Designing a minibinder against TsaE

The target is the tRNA threonylcarbamoyladenosine biosynthesis protein TsaE from Alphaproteobacteria.

Target sequence: MGELIKSIGLSHDGETRALGARLAKVLRPGDCLALRGDLGAGKTSLARGLIQSVMGADVEVPSPTFTLVQRYQPDPAIWPDIGEILHFDLYRLEAPDEVWELGWEELDETISLVEWPDKAGDLLPPMRLDIDITFIGDHRRAHLSAVPRSNWKSRLHDV

Starting binder sequence: NLLNLLKKIMRERGAYRELYRAYLKGSKKDDVEVDKEKMEKHAKKLANEVIKKVDKIEGLTKEEKKELKKEVKKRMKKVEKMIIRKVEARRARR

A model of the two together, with the target as the first chain:
């Protein structure tokens, strides 16, 4: 996909959620996170940690398996620069062009978290951050990568 | 309310999906270089179809209709640019 920027060990679910929370601090409108990994790898846990860090711990963040997209608006008095967050789960997507019915045209002005991103095919943004979560024994490891011409490498410095 | 109504009209017309499908047909047959002008023409045609529906909405002021028409054009151009970007990224990877 792109150049590996970081590899982060994840010993338990709490660390996966904490990684999401750290990512929220560097995200800007227009950013797309492509979340890859097998079923149960932690894609939704990362998205939950991210969204709860700006929405509050009491907000439920399930994967949107039926609706394919769920929208979250952090309080702009607290988070004036983050904007709307769109959480996609494309597992049930039947054709890539169906993303246009989910608000895909808003990706350049929102933060998007995309589970099962390969279902979007060529419509996946090229300047995205790819996060691959893999099993290593009883642990998980997140591999963060992006195309070299992106600014993700500098933005992820303290993540 | 007005933006939600516009989103519904755009989705019911399938404007974005139809523009994307026109791109797919064009790129399969020829080098993508020529498709940019064709894409612009298709985007204008689809935008004008949605604009006609906006003109028919009862209960809106002329200024409200004007703003919605601007929004239709803005959204269609944005999607057109997103589709064209994929072509340019593909060429850069050659």
């Amino acid at each position: 996909m792109g150049e590996l920027i970081k590899s982060i060990g994840l010993s338990h679910d709490g660390e996966t959620r904490a990684l999401g929370a750290r990512l929220a601090k560097v995200l800007r409108p227009g950013d797309c996170l492509a979340l890859r990994g097998d079923l149960g790898a932690g894609k939704t846990s990362l998205a939950r940690g991210l969204i709860q860090s700006v929405m509050g711990a009491d907000v439920e963040v399930p994967s949107p398996t039926f609706t394919l997209v769920q929208r979250y608006q952090p309080d702009p008095a607290i988070w004036p620069d983050i904007g709307e967050i769109l959480h996609f789960d494309l597992y049930r997507l039947e054709a890539p062009d169906e993303v246009w019915e989910l608000g895909w045209e808003e990706l350049d002005e929102t933060i998007s978290l995309v589970e099962w991103p390969d279902k979007a095919g060529d419509l996946l943004p090229p300047m995205r951050l790819d996060i691959d979560i893999t099993f290593i024994g009883d642990h998980r490891r997140a591999h963060l990568s992006a195309v070299p011409r992106s600014n993700w490498k500098s933005r992820l410095h303290d993540v | 309310n007005l933006l939600n109504l516009l989103k519904k009209i755009m989705r019911e017309r399938g404007a974005y999906r139809e523009l994307y499908r026109a791109y797919l047909k064009g790129s399969k047959k020829d080098d993508v270089e020529v498709d940019k002008e064709k894409m612009e023409k298709h985007a204008k045609k689809l935008a004008n179809e949605v604009i006609k529906k906006v003109d028919k909405i009862e209960g809106l002021t002329k200024e409200e209709k004007k703003e919605l028409k601007k929004e239709v054009k803005k959204r269609m151009k944005k999607v057109e640019k997103m589709i064209i970007r994929k072509v340019e990224a593909r060429r850069a990877r050659r």

Every structure and every effect on binding described here is a computer prediction, not a measurement.

1. Q: What happens when the starting binder, our first baseline, receives R11N/V79A?
A: The mutant is predicted to be deleterious. It trades a long, positive side chain in helix 1 for a short, neutral amide and trims a hydrophobic one in helix 4. Neither the starting binder nor the mutant settles into a reliable position on the target, so contacts cannot explain the drop. The baseline stays.

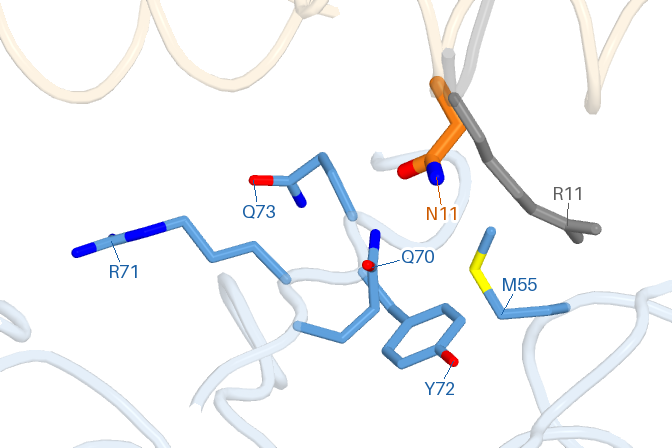
R11N near target M55, Q70, R71, Y72 and Q73, with the old binder laid onto the new pose; old side chains are gray, new ones orange and target residues blue. Each close-up shows one of several predicted models, with close polar atoms joined by dashes; the description keeps to bonds found in a majority of the models.

2. Q: How does R17K, in helix 2 of the binder, fare?
A: This edit is predicted to be neutral. Lysine keeps the positive charge while replacing arginine's flat guanidinium group with an amine. The binder's placement is uncertain with either residue, and the edit is not kept.

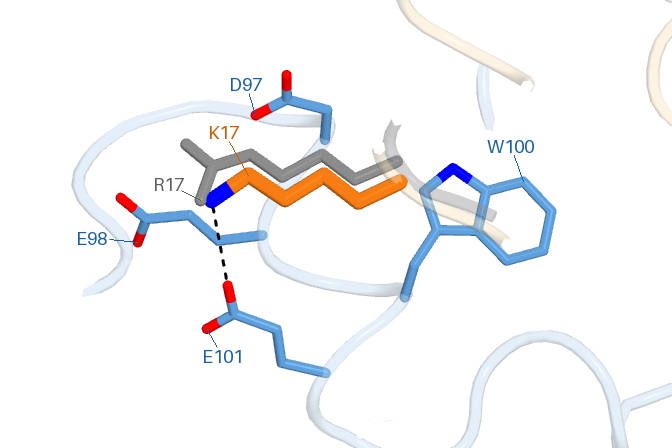
R17K with target D97, E98, W100 and E101.

3. Q: What comes of K7R/Y20K, in helices 1 and 2?
A: By the score, the mutant is inferior to the baseline. K7R conserves charge, whereas Y20K replaces an aromatic ring with a flexible, positive chain. There is still no dependable model of the complex, and the effects of the two edits cannot be separated. Both are dropped.

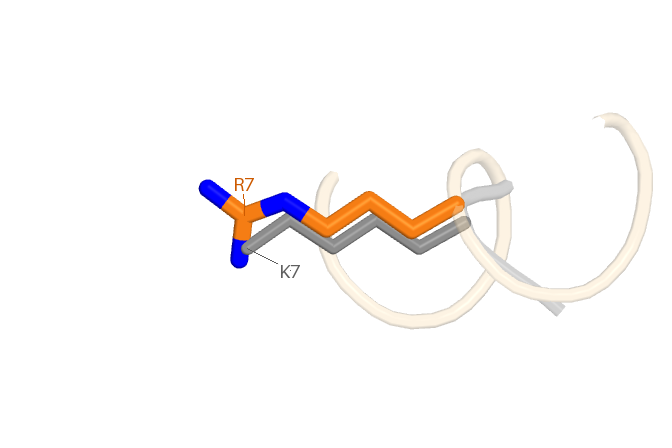
K7R, with the old binder laid onto the new pose and no target residue close enough to draw.

4. Q: What does R11Q/Y16F do in those same two helices?
A: The pair is predicted to be damaging and is set aside. Binder position 11 loses its charge, while position 16 loses its hydroxyl but keeps a bulky ring. Both mutants that remove R11 have fared worse, but each carries a second edit, and neither offers trustworthy contacts to explain why.

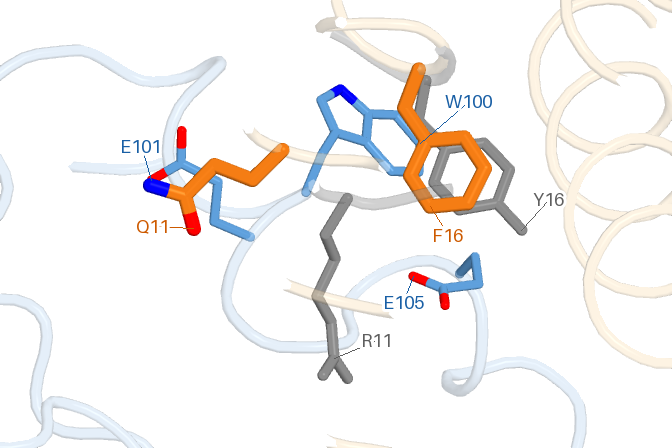
R11Q/Y16F with target W100, E101 and E105.

5. Q: Does R90H, near the end of helix 4, change anything?
A: It is predicted to be tolerated, with no real gain. Histidine is shorter than arginine and mostly uncharged, but the binder still has no well-defined place on the target. The starting design remains the baseline.

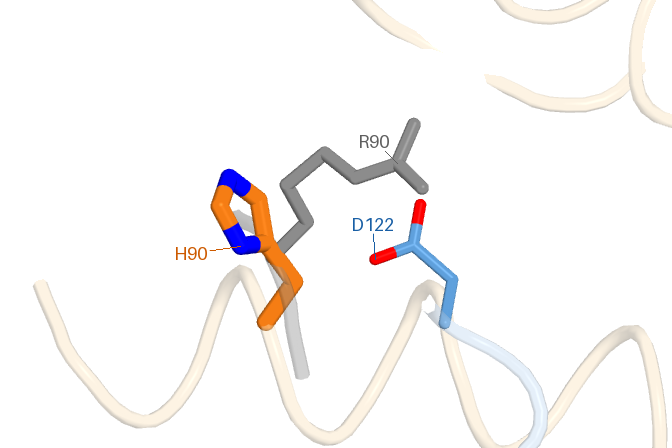
R90H with target D122.

6. Q: What is the effect of Y16A/K36E, in helices 2 and 3?
A: The mutant is predicted to be beneficial, and both edits enter the baseline. For the first time the complex is modelled with confidence. Binder A16 rests against target W100 and E105, while E36 makes no lasting contact with the target. A plausible reading is that a methyl group fits where an aromatic ring is too large, letting helix 2 approach closely. The edits arrive together, though, so the charge reversal at position 36 may also contribute.

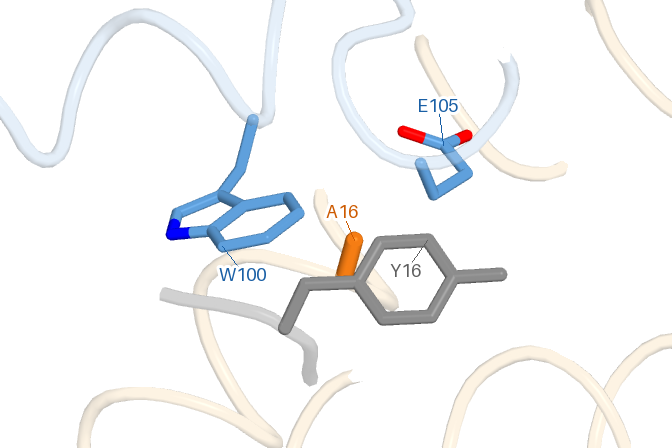
Y16A with target W100 and E105.

7. Q: How does the new baseline respond to Y20F/E63K?
A: This combination is predicted to be strongly deleterious and is discarded. In the baseline, binder Y20 lies against target D97, W100 and L123, while E63 in helix 4 has no stable contact. The mutant can no longer be placed reliably. Tyrosine's hydroxyl may suit a site that mixes an acid with hydrophobic groups, but reversing the charge at position 63 could also disturb the binder.

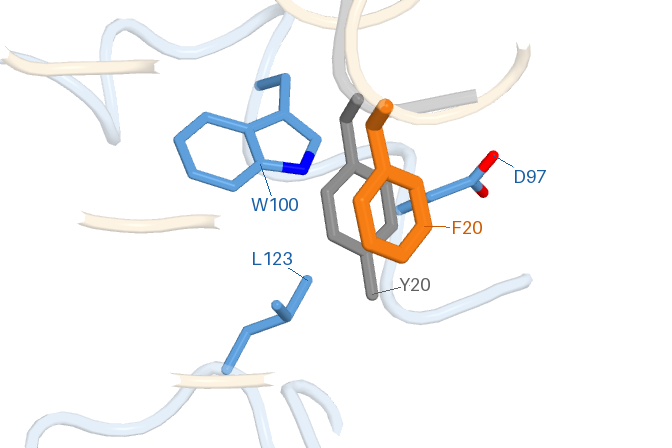
Y20F with target D97, W100 and L123.

8. Q: What does V79A do on its own, in the present baseline?
A: It is predicted to be highly damaging. Binder V79 packs against target E105, and with alanine there the well-defined complex disappears. Glutamate has a hydrocarbon stem beneath its charge, and valine probably covers that stem in a way that alanine is too short to match. This also fits the first mutant, which included the same edit. V79 stays.

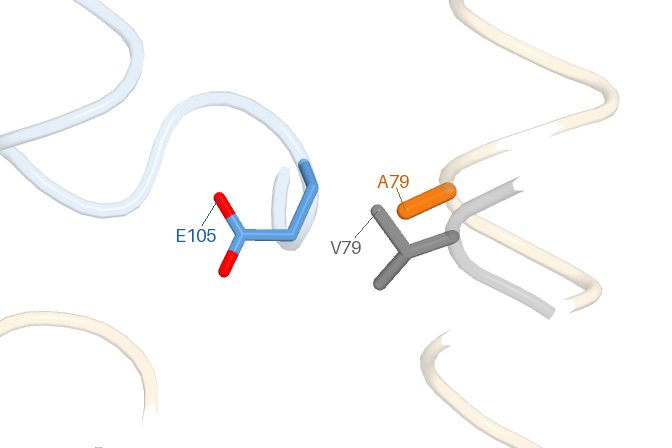
V79A with target E105.

9. Q: Where does A16N/R75I, in helices 2 and 4, leave the design?
A: The mutant is far inferior by the score and is not kept. Before the edits, binder A16 sits against target W100 and E105, and R75 forms a salt bridge with target E109. Afterwards, the binding arrangement is uncertain. Asparagine may be too large and polar for the space at position 16, and isoleucine cannot pair with an acid. Either change could account for the loss.

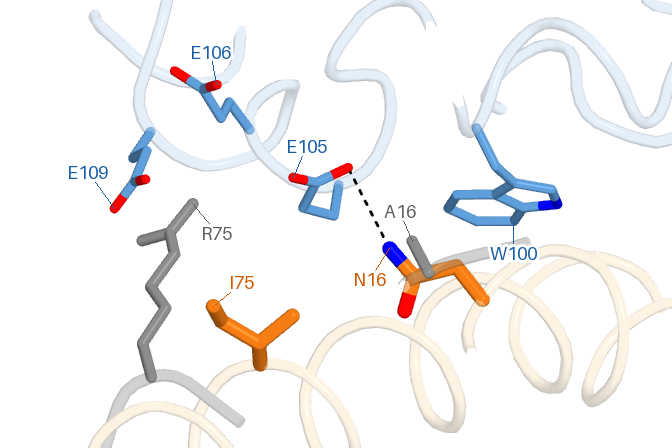
A16N/R75I with target W100, E105, E106 and E109.

10. Q: What follows from shrinking two helix 4 residues with V72A/I84G?
A: The pair is predicted to be advantageous and becomes part of the baseline. Neither position holds a steady contact with the target before or after, and the salt bridge from binder R85 to target D108 is lost. The contacts therefore do not explain the gain. Helix 4 may sit a little differently, but this is no general case for glycine, which usually destabilizes helices.

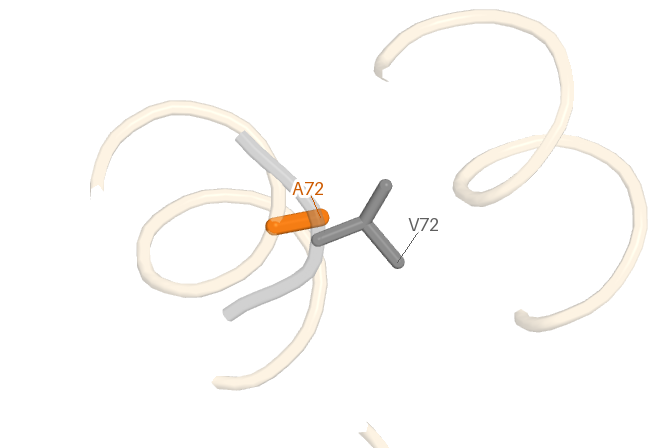
V72A, with no target residue near enough to draw.

11. Q: How does K7N/R75Y, in helices 1 and 4, compare with the baseline?
A: A strongly deleterious effect is predicted, and the baseline stands. Binder K7 packs against target E106, and both K7 and R75 form salt bridges with target E109. The mutant removes both positive charges and has no convincing position on the target. This acidic patch probably needs basic partners, which would fit R75I too, although neither K7 nor R75 is ever changed alone.

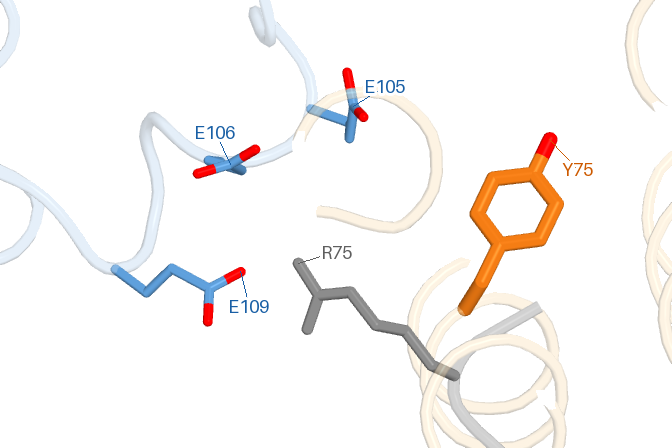
R75Y with target E105, E106 and E109, with the mutant laid onto the earlier design's pose.

12. Q: What about the conservative pair R17K/I83V, in helices 2 and 4?
A: Together they are predicted to be neutral. Binder R17 forms salt bridges with target D97 and E101 and packs against E98, W100 and E101. Lysine retains the E101 bridge and the packing on W100 and E101, but gives up D97 and E98. At binder position 83, valine touches target W100 just as isoleucine does. The retained contacts appear to be enough, but with no gain the baseline keeps R17 and I83.

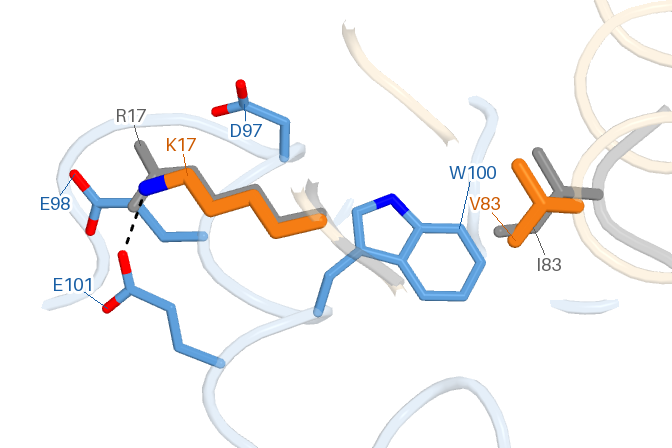
R17K/I83V with target D97, E98, W100 and E101.

13. Q: What happens at the end of helix 4 with R90A?
A: This mutant is superior by the score and is carried forward. Binder R90 packs against target D122 and forms a salt bridge with it, whereas alanine only grazes that residue. Meanwhile, binder R93 gains a hydrogen bond to the D122 backbone. Removing the long side chain may let the helix end settle closer, so a modelled salt bridge is not always worth its bulk. The neutral R90H result says little here, since that binder had no settled position.

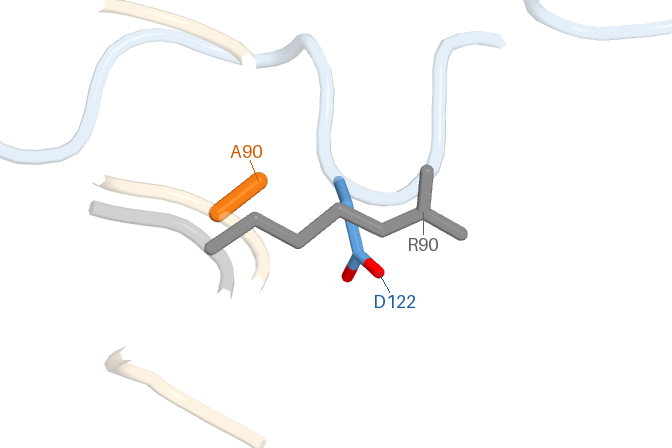
R90A with target D122.

14. Q: What is the result of A16G in helix 2?
A: The edit is predicted to be severely damaging, so alanine stays. Binder A16 packs against target W100 and E105, while glycine keeps only a faint touch on W100. Neighbouring binder R17 also loses its packing against target E98. The methyl group probably both fills a small space and steadies the helix. Together with the tyrosine, phenylalanine and asparagine mutants, this suggests a narrow size preference, though only the glycine comparison isolates the position.

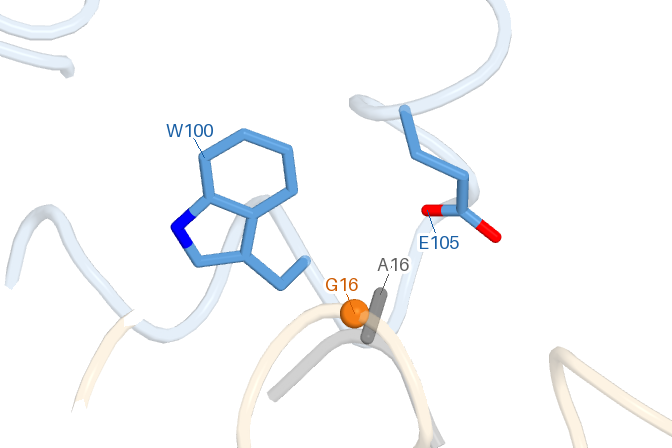
A16G with target W100 and E105.

15. Q: How does K86L, in helix 4, affect the design?
A: It is predicted to be beneficial and joins the baseline. Binder K86 packs against target W100, and leucine keeps that contact while also reaching target L123. A branched hydrocarbon probably suits these hydrophobic neighbours better than a chain with a charged tip. Other contacts shift as well: binder M82 moves from target W100 to W104 and D108, binder K7 gains a salt bridge with target E106, and binder R11 stops packing against target R71 and G103.

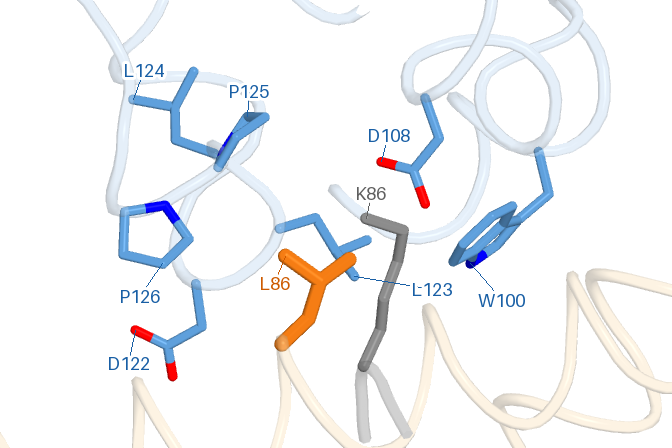
K86L with target W100, D108, D122, L123, L124, P125 and P126.

16. Q: What does G59K do in a loop of the binder?
A: The change is predicted to be tolerated, scoring about level with the baseline. Neither glycine nor lysine has a persistent contact with the target here, so the added charge apparently finds no partner. The edit is not kept.

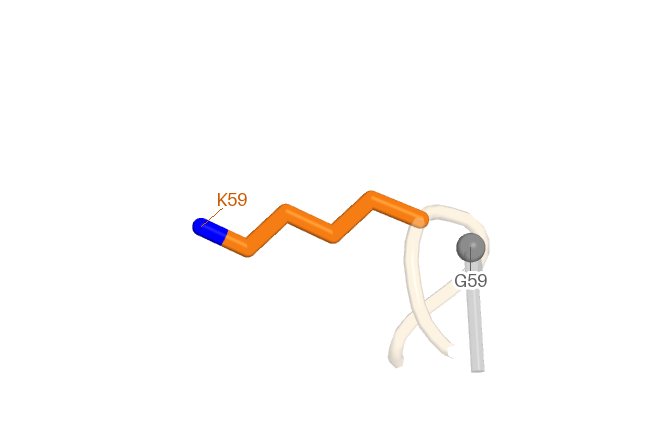
G59K, with no target residue close enough to draw.

The best design is the mutant from trial 15, which carries Y16A/K36E/V72A/I84G/K86L/R90A. It is far superior to the starting binder by the score, and its interface is predicted with confidence.

Final binder sequence: NLLNLLKKIMRERGAARELYRAYLKGSKKDDVEVDEEKMEKHAKKLANEVIKKVDKIEGLTKEEKKELKKEAKKRMKKVEKMIGRLVEAARARR

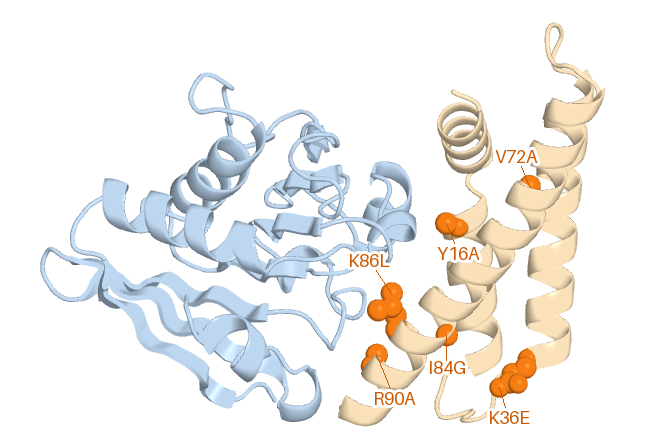
The whole final complex, with the target pale blue, the binder pale orange and side chains that differ from the start as orange spheres.

What does TsaE want from a binder? The predictions favor close packing around target W100, supplied by binder A16, R17, Y20, I83 and L86. Position 16 does best with alanine, and position 86 prefers leucine to lysine, joining Y20 against target L123. Nearby, binder V79 covers target E105, and M82 lies against W104, E105 and D108. At the end of helix 4, small side chains fit: binder A89 rests on target P126 and A90 on D122.

Around this core, the predictions favor positive side chains facing the target's acids. In the final model, binder R17 pairs with target D97 and E101, R21 with D97, K7 with E106 and E109, and R75 with E109. Binder R85 again pairs with target D108, and R93 with D122. Binder R11 bridges to target E106, although it also lies near the like charge of target R71.

The clearest things to avoid, in these predictions, are glycine at binder position 16, alanine at 79 and arginine at 90. Larger residues at 16, replacement of Y20 and loss of the charges at 7 and 75 also look unfavorable, but that evidence comes only from paired edits.